The binder covers a largely helical surface of SatD, a SatD family protein from a Clostridiales bacterium, where leucine, isoleucine, alanine and threonine side chains lie alongside a few charged ones. A 63-residue minibinder with two helices, it also reaches the target's N-terminal loop.

Target sequence: MFFYFLYNQHIAVIGDIKGVIHKASRNEVQKKLYEVIGEINKKYKKEISSKFIVTLDNEFQGLLNNGTSIMRILLDFERLMFPIKVRFGVGIGEITPEVDRKMSQGADGPGYYLAQAALEHIKNDEKRKQTNPSDTRFEIEGDNQSSAILINTTLSLMTVIKESWTDRQREIIWDMLIHQDSQTDLAKRLNIKQPTVQKSLSKGKYYAYKDAFDTINEALGEIL

Starting binder: SRRSRAERRRLRRLFRLFYRVFQRLRREVEDSGDPELTEKFDKEYKRHRKRFMRELRKLRRRR

A model of the two together, with the target as the first chain:
């Protein structure tokens, strides 16, 4: 078991808008955020236990049923928001008997607290670093520090590669990760030639990036 | 933490899996011939390496 939990997990995502490329207005950013949230809530309805909603300014949150689709949902969210950049804090907490009683009385679950802490960690790293850290961070309750380190380190290394992508590479690699079908299917979807797809994947280090992405997904898939 | 021997062995295998992933990412960056990307990657890897190695040692030594 990659994770050690004694009780059911509470999986929360809190995200916010990192910044605006090309000076888009606050209203344009808000409109796009609502549109993307609506699409994500519809597309991943079976994986979402509490719909994503805008909470304050450009901050949003939601709850997920299990760990299986976390990375795919966040990737698709990021892809649909682009060029507007987003951050994600993911909190995975335990619903102890005490926590369960408080939630029955209207208290928020432990995942939200952990997700907020993860988001704050990203923001603090941005203030203190010359290089950008990952835009996604996990905070996981219990005796799971080693597992969280593995996931968050992998995300940080993947971010270095992602930030090196050209616009063409990013579009192609994101489309491949979301659909996970053939290069021929992608070429048809994007109306480009397959040799261009292959070159973009190779230059973008797609296969190593995908290996890292899939390894995180496999680990998170143990959270049911 | 007082985990069972079986759980520690499983977690060590997962650490090896992620370590292989890190090395594959590193090799791809190095093979690209892009010195700026390689420098950024190595800086980020080095920032995490001590913490990663400390956690791996804990798993091997049962503490």
């Amino acid at each position: 078991m990659f994770f050690y939990f004694l009780y059911n997990q509470h999986i929360a995502v809190i995200g916010d808008i990192k910044g605006v490329i090309h000076k888009a207005s606050r209203n344009e950013v808000q409109k796009k955020l609502y549109e993307v949230i609506g699409e994500i809530n519809k597309k991943y309805k079976k994986e979402i236990s509490s719909k994503f909603i805008v909470t304050l300014d450009n901050e949003f949150q939601g709850l997920l049923n299990n760990g299986t689709s976390i990375m795919r949902i966040l990737l698709d969210f990021e892809r649909l928001m682009f060029p507007i950049k987003v951050r994600f804090g993911v909190g995975i907490g335990e619903i102890t008997p005490e926590v369960d009683r408080k939630m029955s009385q209207g208290a928020d679950g432990p995942g939200y607290y952990l997700a907020q802490a993860a988001l704050e960690h990203i923001k603090n790293d941005e203030k203190r670093k010359q290089t950008n850290p990952s835009d996604t961070r996990f905070e996981i309750e219990g005796d799971n520090q080693s597992s969280a380190i593995l996931i968050n380190t992998t995300l940080s290394l993947m971010t270095v590669i992602k930030e090196s992508w050209t616009d063409r590479q990013r579009e192609i690699i994101w489309d491949m990760l979301i659909h996970q079908d053939s290069q021929t299917d992608l070429a048809k979807r994007l109306n480009i030639k397959q040799p261009t797809v292959q070159k973009s994947l190779s230059k973008g280090k797609y296969y190593a990036y995908k290996d890292a992405f899939d390894t995180i997904n496999e680990a998170l898939g143990e959270i049911l | 933490s007082r985990r069972s021997r079986a759980e520690r062995r499983r977690l060590r295998r997962l650490f090896r899996l992620f370590y292989r992933v890190f090395q594959r990412l590193r090799r791809e960056v190095e093979d690209s011939g892009d010195p700026e990307l390689t420098e950024k990657f190595d800086k980020e890897y080095k920032r995490h390496r001590k913490r990663f190695m400390r956690e791996l040692r804990k798993l091997r030594r049962r503490r």

All structures and changes in binding here come from computer prediction, with no laboratory measurement. Each trial makes its swaps in the working design, the best binder so far.

Trial 1: What does F18D/R24Q/L25M do to the starting binder?

Result: Predicted affinity is lower. Phe18 lies against target Phe2, Leu150, Thr154 and Thr215, whereas Asp18 keeps only Leu150, and its charge probably suits this mostly nonpolar patch poorly. Gln24 loses the salt bridge to target Asp211, though Met25 adds contact with target Leu157.

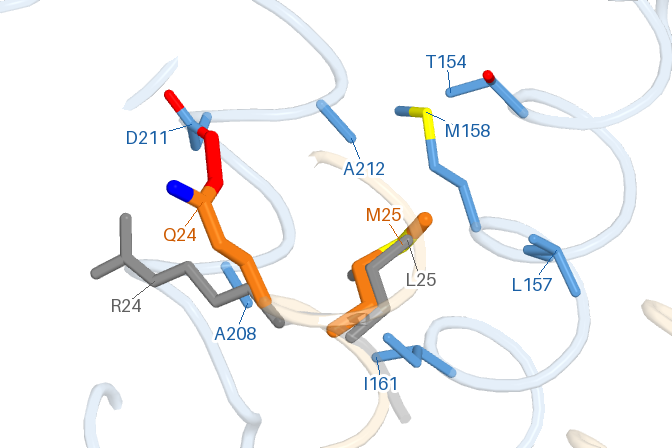
L25M and R24Q, with old side chains gray and new ones orange, near target Leu157, Ile161 and Asp211 in blue. Only one of the repeated predictions is pictured each time, with dashes for its possible hydrogen bonds; the description keeps to bonds found in a majority of the models.

Trial 2: How does L11Y/V21L/L37I fare?

Result: The variant has lower predicted affinity. Tyr11 gains target Ser146 and Leu150, and Leu21 adds target Asp211, while Ile37 loses target Val160. These mixed changes do not clearly explain the decline.

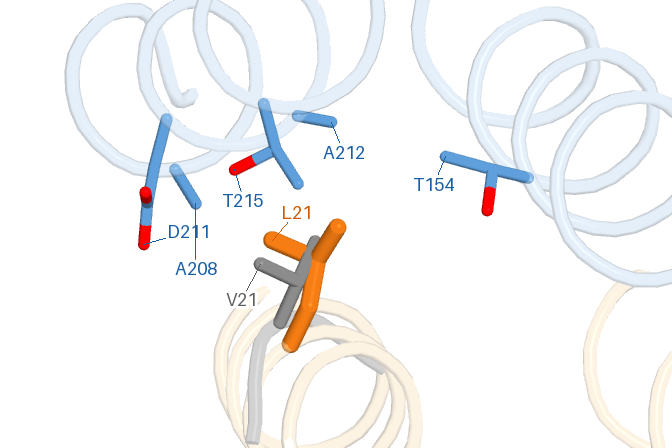
V21L beside target Asp211, Ala212 and Thr215.

Trial 3: What follows from F22H/F41L/E44F?

Result: Predicted affinity is much lower, and the binder cannot be placed reliably. In the working design, Phe22, Phe41 and Glu44 all meet target Leu157. Making one ring polar and replacing the other with a smaller side chain may undo the hydrophobic cover there.

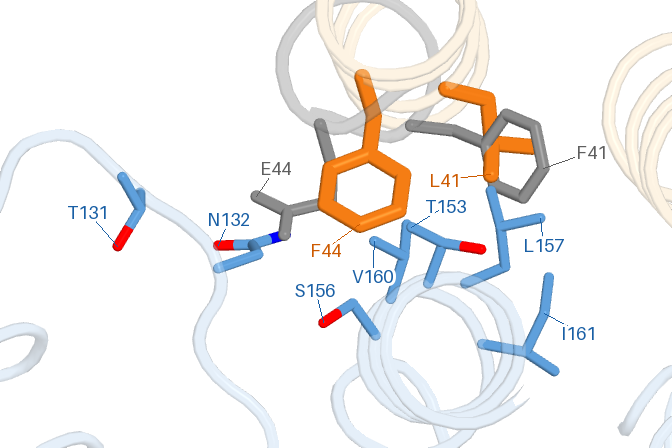
E44F and F41L near target Ser156, Leu157 and Val160.

Trial 4: What happens with R2K/S32G/H48Q?

Result: Predicted affinity is higher, and this becomes the working design. Gln48 keeps the histidine's contacts with target Thr153 and Ser156 and adds Leu157, perhaps because a flexible, neutral amide fits well beside those hydroxyl groups. Lys2 and Gly32 only graze the target, but binder Arg3 gains hydrogen bonds to the backbone of target Met1 and Phe2. No single swap can be credited.

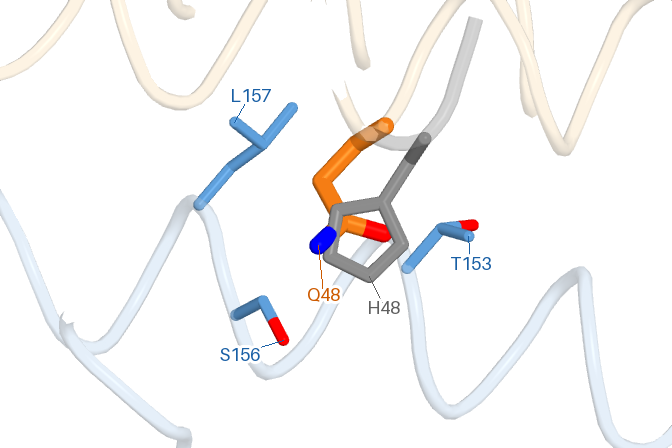
H48Q beside target Thr153, Ser156 and Leu157.

Trial 5: How does S1Y/E7Y/L37S compare?

Result: It gives far lower predicted affinity, with no dependable binding position. Beforehand, Ser1 hydrogen-bonds to target Asp143, Glu7 rests on target Tyr4, and Leu37 meets target Ser164. Small, polar serine may remove useful packing at position 37, though the tyrosines could also contribute.

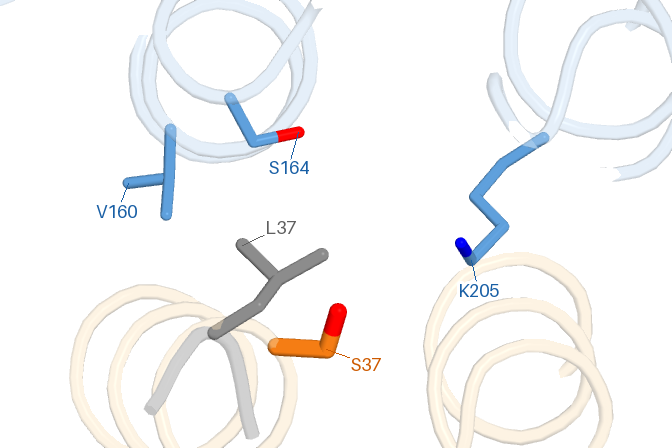
L37S, overlaid on the earlier pose, near target Val160 and Ser164.

Trial 6: What is the effect of S1K/L25G/R47H?

Result: Predicted affinity ends up much lower. Leu25, in the first helix, nestles among target Leu157, Ile161, Ala208 and Ala212, while glycine only brushes Ala208. It probably leaves a hydrophobic gap and may loosen the helix. Lys1 loses the hydrogen bond to target Asp143, and position 47 has little contact before or after.

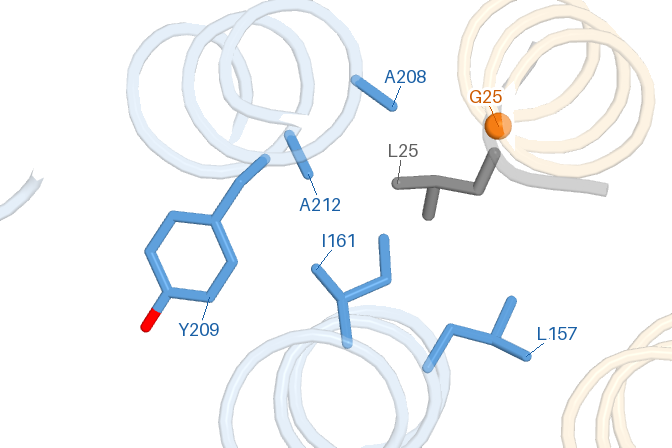
L25G among target Leu157, Ile161, Ala208 and Ala212.

Trial 7: Where does R3L/F18L/F22H lead?

Result: Far lower predicted affinity comes with an uncertain placement. The swaps remove Arg3, which pairs with target Asp143, and two rings that together span target Leu150, Thr154, Leu157 and Thr215. Losing that broad aromatic packing is a plausible cause.

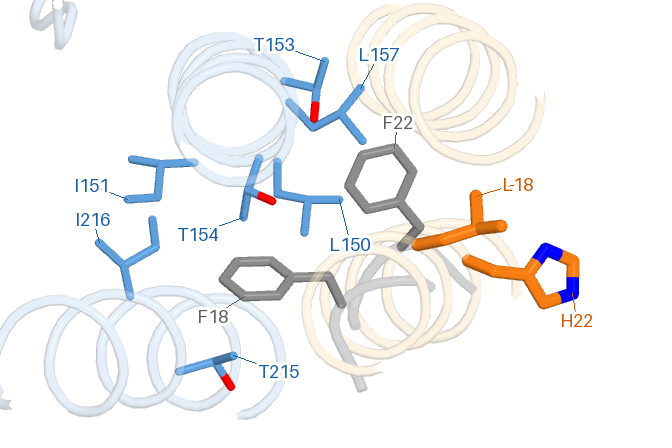
F18L and F22H, overlaid on the earlier pose, near target Leu150, Thr154 and Leu157.

Trial 8: What does S1Y/E28N/R51W change?

Result: Predicted affinity is lower. Trp51 contacts target Ile149 where arginine meets Thr153, and Asn28 stays on target Ala208. Tyr1 gives up the hydrogen bond to target Asp143, and binder Arg3 loses its bonds to the target backbone, so a less well anchored N-terminus may contribute.

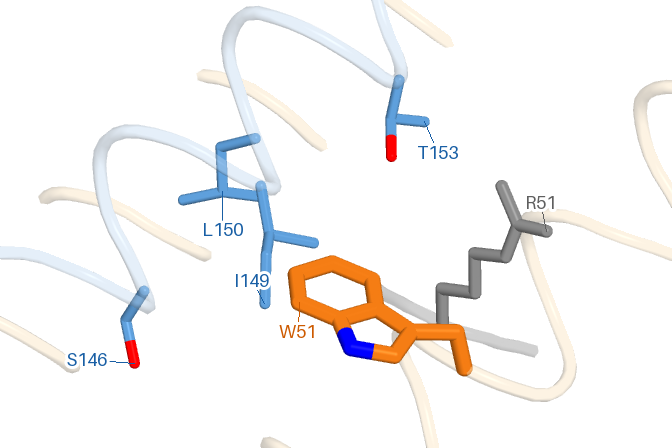
R51W near target Ile149 and Thr153.

Trial 9: How does the design respond to F22N/R24F/E44Y?

Result: Its predicted affinity is much lower. Asn22 hydrogen-bonds to target Thr154 and still touches Leu157, but lacks the ring's packing against target Thr153 and Thr154. Phe24 trades its salt bridge for contact with target Tyr207, and Tyr44 hydrogen-bonds to target Ser156. The new polar bonds apparently cannot repay what is lost.

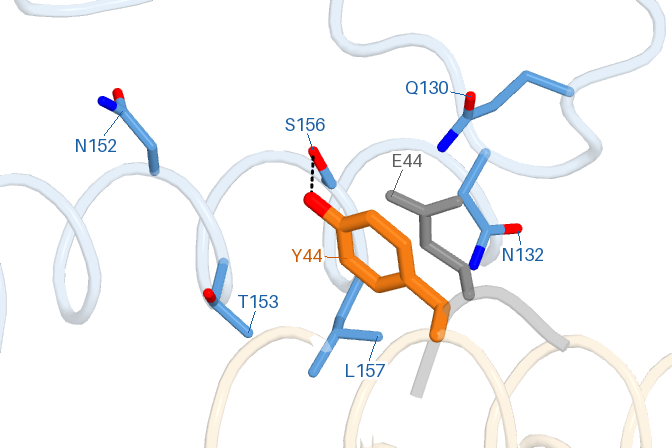
E44Y near target Asn132, Thr153 and Ser156, with the old binder overlaid on the new pose.

Trial 10: What comes of L11F/F41N/Q48E?

Result: Predicted affinity is far lower, and the binder shifts. Phe41, in the second helix, covers target Leu157, Val160 and Ile161, all of which Asn41 leaves, probably because a small amide matches them poorly. Phe11 and Glu48 retain only glancing contacts.

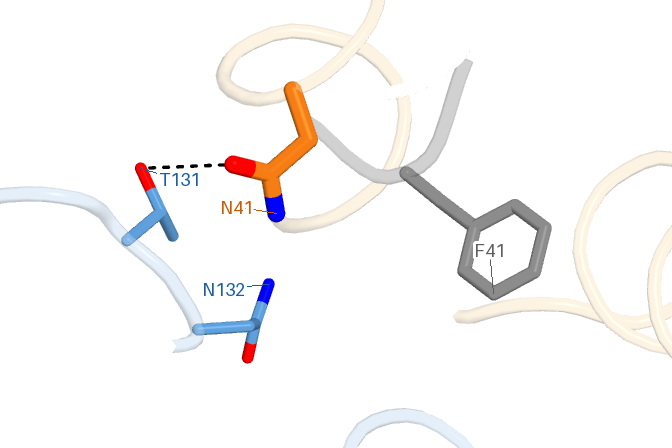
F41N near target Thr131 and Asn132, with the old binder overlaid on the new pose.

Trial 11: What about R24F/E28N/R47L?

Result: Predicted affinity is essentially unchanged, and the swaps are not kept. Phe24 loses the salt bridge to target Asp211 but adds Tyr207, Asn28 adds target Lys205, and Leu47 makes no lasting contact. The salt bridge appears replaceable, at least in this combination.

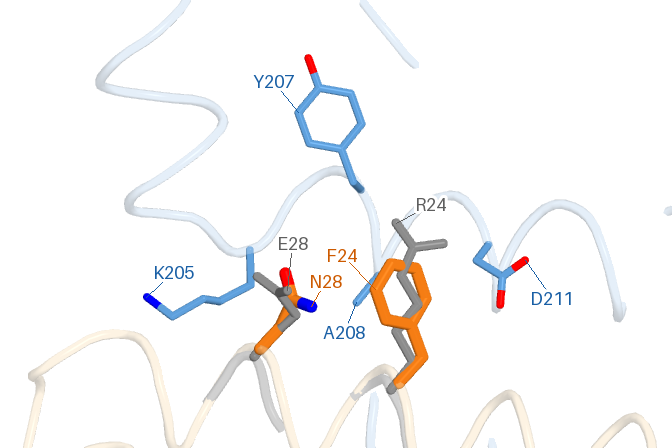
R24F and E28N beside target Lys205, Tyr207 and Asp211.

Trial 12: How does R3L/R10E/L14M turn out?

Result: With higher predicted affinity, it becomes the working design. Leu3 stays on target Tyr4 but sheds arginine's hydrogen bonds and its salt bridge to target Asp143. Glu10 keeps target Met1 while losing a salt bridge to target Glu222, and Met14 keeps target Phe2. Binder Glu7 gains a backbone hydrogen bond to target Tyr4, and binder Leu11 reaches target Ser146, but the contacts do not fully explain the gain.

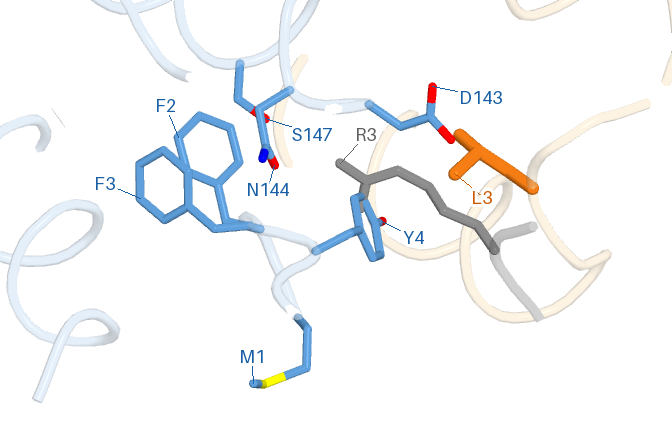
R3L near target Tyr4, Asp143 and Asn144.

Trial 13: What does F22R/E28R/R47Q do?

Result: Predicted affinity is much lower, with no trustworthy arrangement of the complex. Arg22 would bring a charge to the uncharged patch of target Thr153, Thr154 and Leu157, and Arg28 might repel target Lys205. Arg47, which hydrogen-bonds to the backbone of target Gln130, is also gone.

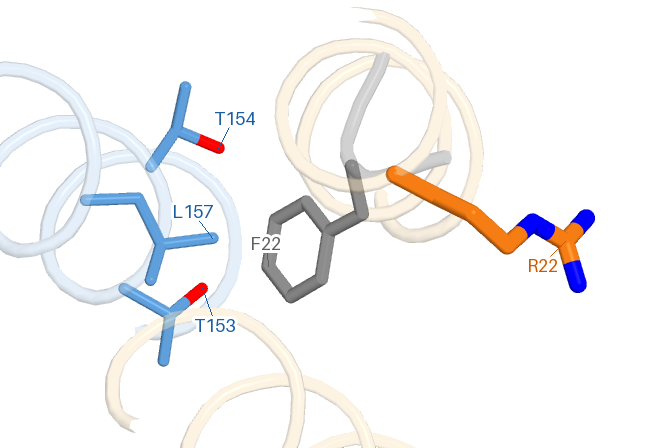
F22R, overlaid on the earlier pose, beside target Thr153, Thr154 and Leu157.

Trial 14: How does F18L/F22A/E55R perform?

Result: The variant has far lower predicted affinity and no reliable position. Shrinking both phenylalanines likely uncovers the surface around target Leu150, Thr154 and Leu157. Replacing Glu55 also removes a hydrogen-bond partner of target Ser146.

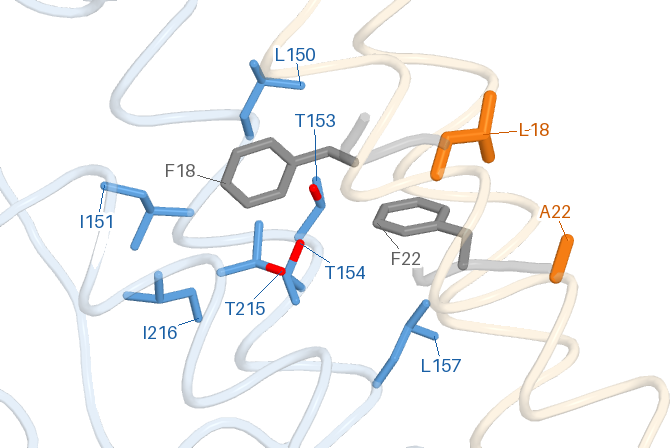
F18L and F22A, overlaid on the earlier pose, near target Leu150, Thr154 and Leu157.

Trial 15: What follows from L3R/K40D/Q48M?

Result: Predicted affinity is much lower, although Arg3 recovers its polar bonds. Asp40 loses lysine's packing against target Val160 and its salt bridge to target Glu163, which it may now repel. Met48 keeps target Thr153 but loses Ser156 and Leu157. These losses along the second helix may account for the drop.

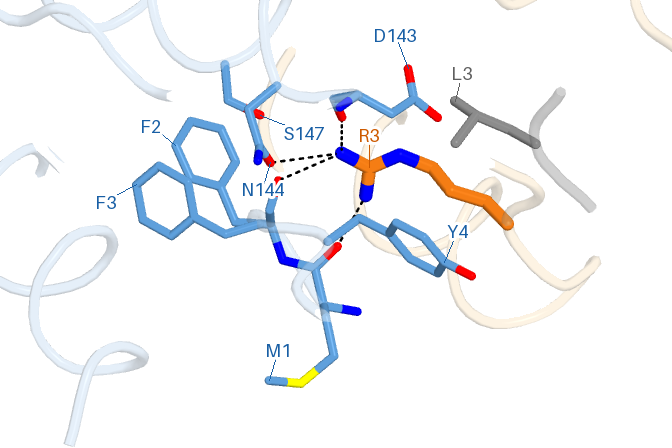
L3R near target Met1, Phe2, Tyr4 and Asp143.

Trial 16: What is the effect of L11M/V21A/F22Q?

Result: Much lower predicted affinity accompanies an unresolved binding position. Previously, Leu11 touches target Phe2 and Ser146, and Val21 touches target Ala212 and Thr215. Alanine offers less packing surface, and polar Gln22 is probably a poor substitute for a ring against target Leu157.

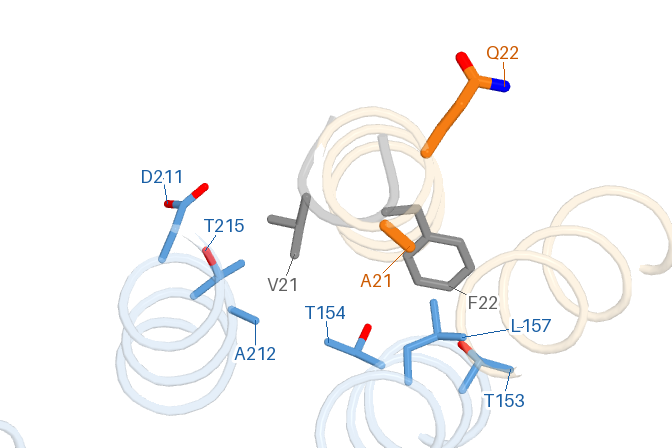
F22Q and V21A, overlaid on the earlier pose, near target Leu157, Ala212 and Thr215.

Trial 17: How does L25R/Y45N/E55L compare?

Result: Predicted affinity is far lower, and the binder's placement is uncertain. Arg25 would put a long, charged side chain into leucine's nonpolar niche, a likely penalty. The other swaps remove Tyr45's ring from target Leu157 and Glu55's hydrogen bond to target Ser146.

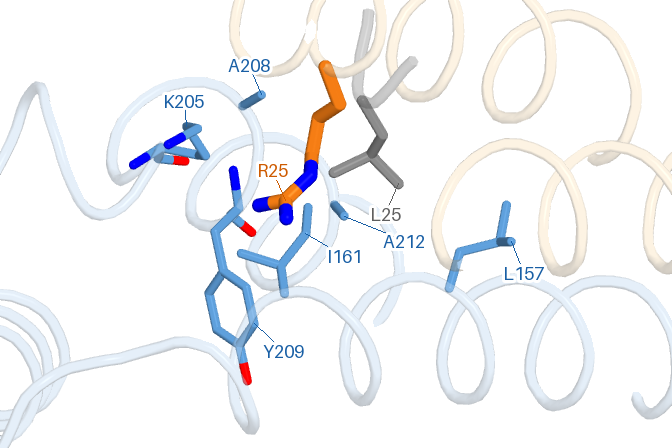
L25R, overlaid on the earlier pose, among target Leu157, Ile161, Ala208 and Ala212.

The best design overall combines R2K/S32G/H48Q with R3L/R10E/L14M: SKLSRAERRELRRMFRLFYRVFQRLRREVEDGGDPELTEKFDKEYKRQRKRFMRELRKLRRRR

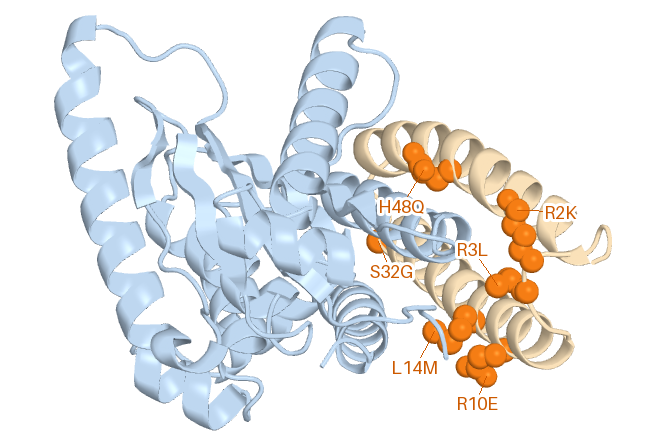
The final complex, with the target pale blue, the binder pale orange and side chains that differ from the start as orange spheres.

Because swaps always come in groups, the needs of each position are inferred. The predictions favor a hydrophobic center on the binder: Phe18 over target Leu150 and Thr215, Phe22 over target Thr153, Thr154 and Leu157, Leu25 between target Ile161 and Ala212, and Phe41 over target Leu157 and Val160. Aliphatic Val21 and Leu37 also appear worth keeping.

Around that center, they favor neutral, polar Gln48 beside target Ser156 and positive Lys40 near target Glu163, while the salt bridges from binder positions 3, 10 and 24 appear dispensable. They argue against small, polar or charged replacements at binder positions 18, 22, 25 and 41. The evidence is most extensive at position 22, where every variant lacking the phenylalanine has much lower predicted affinity.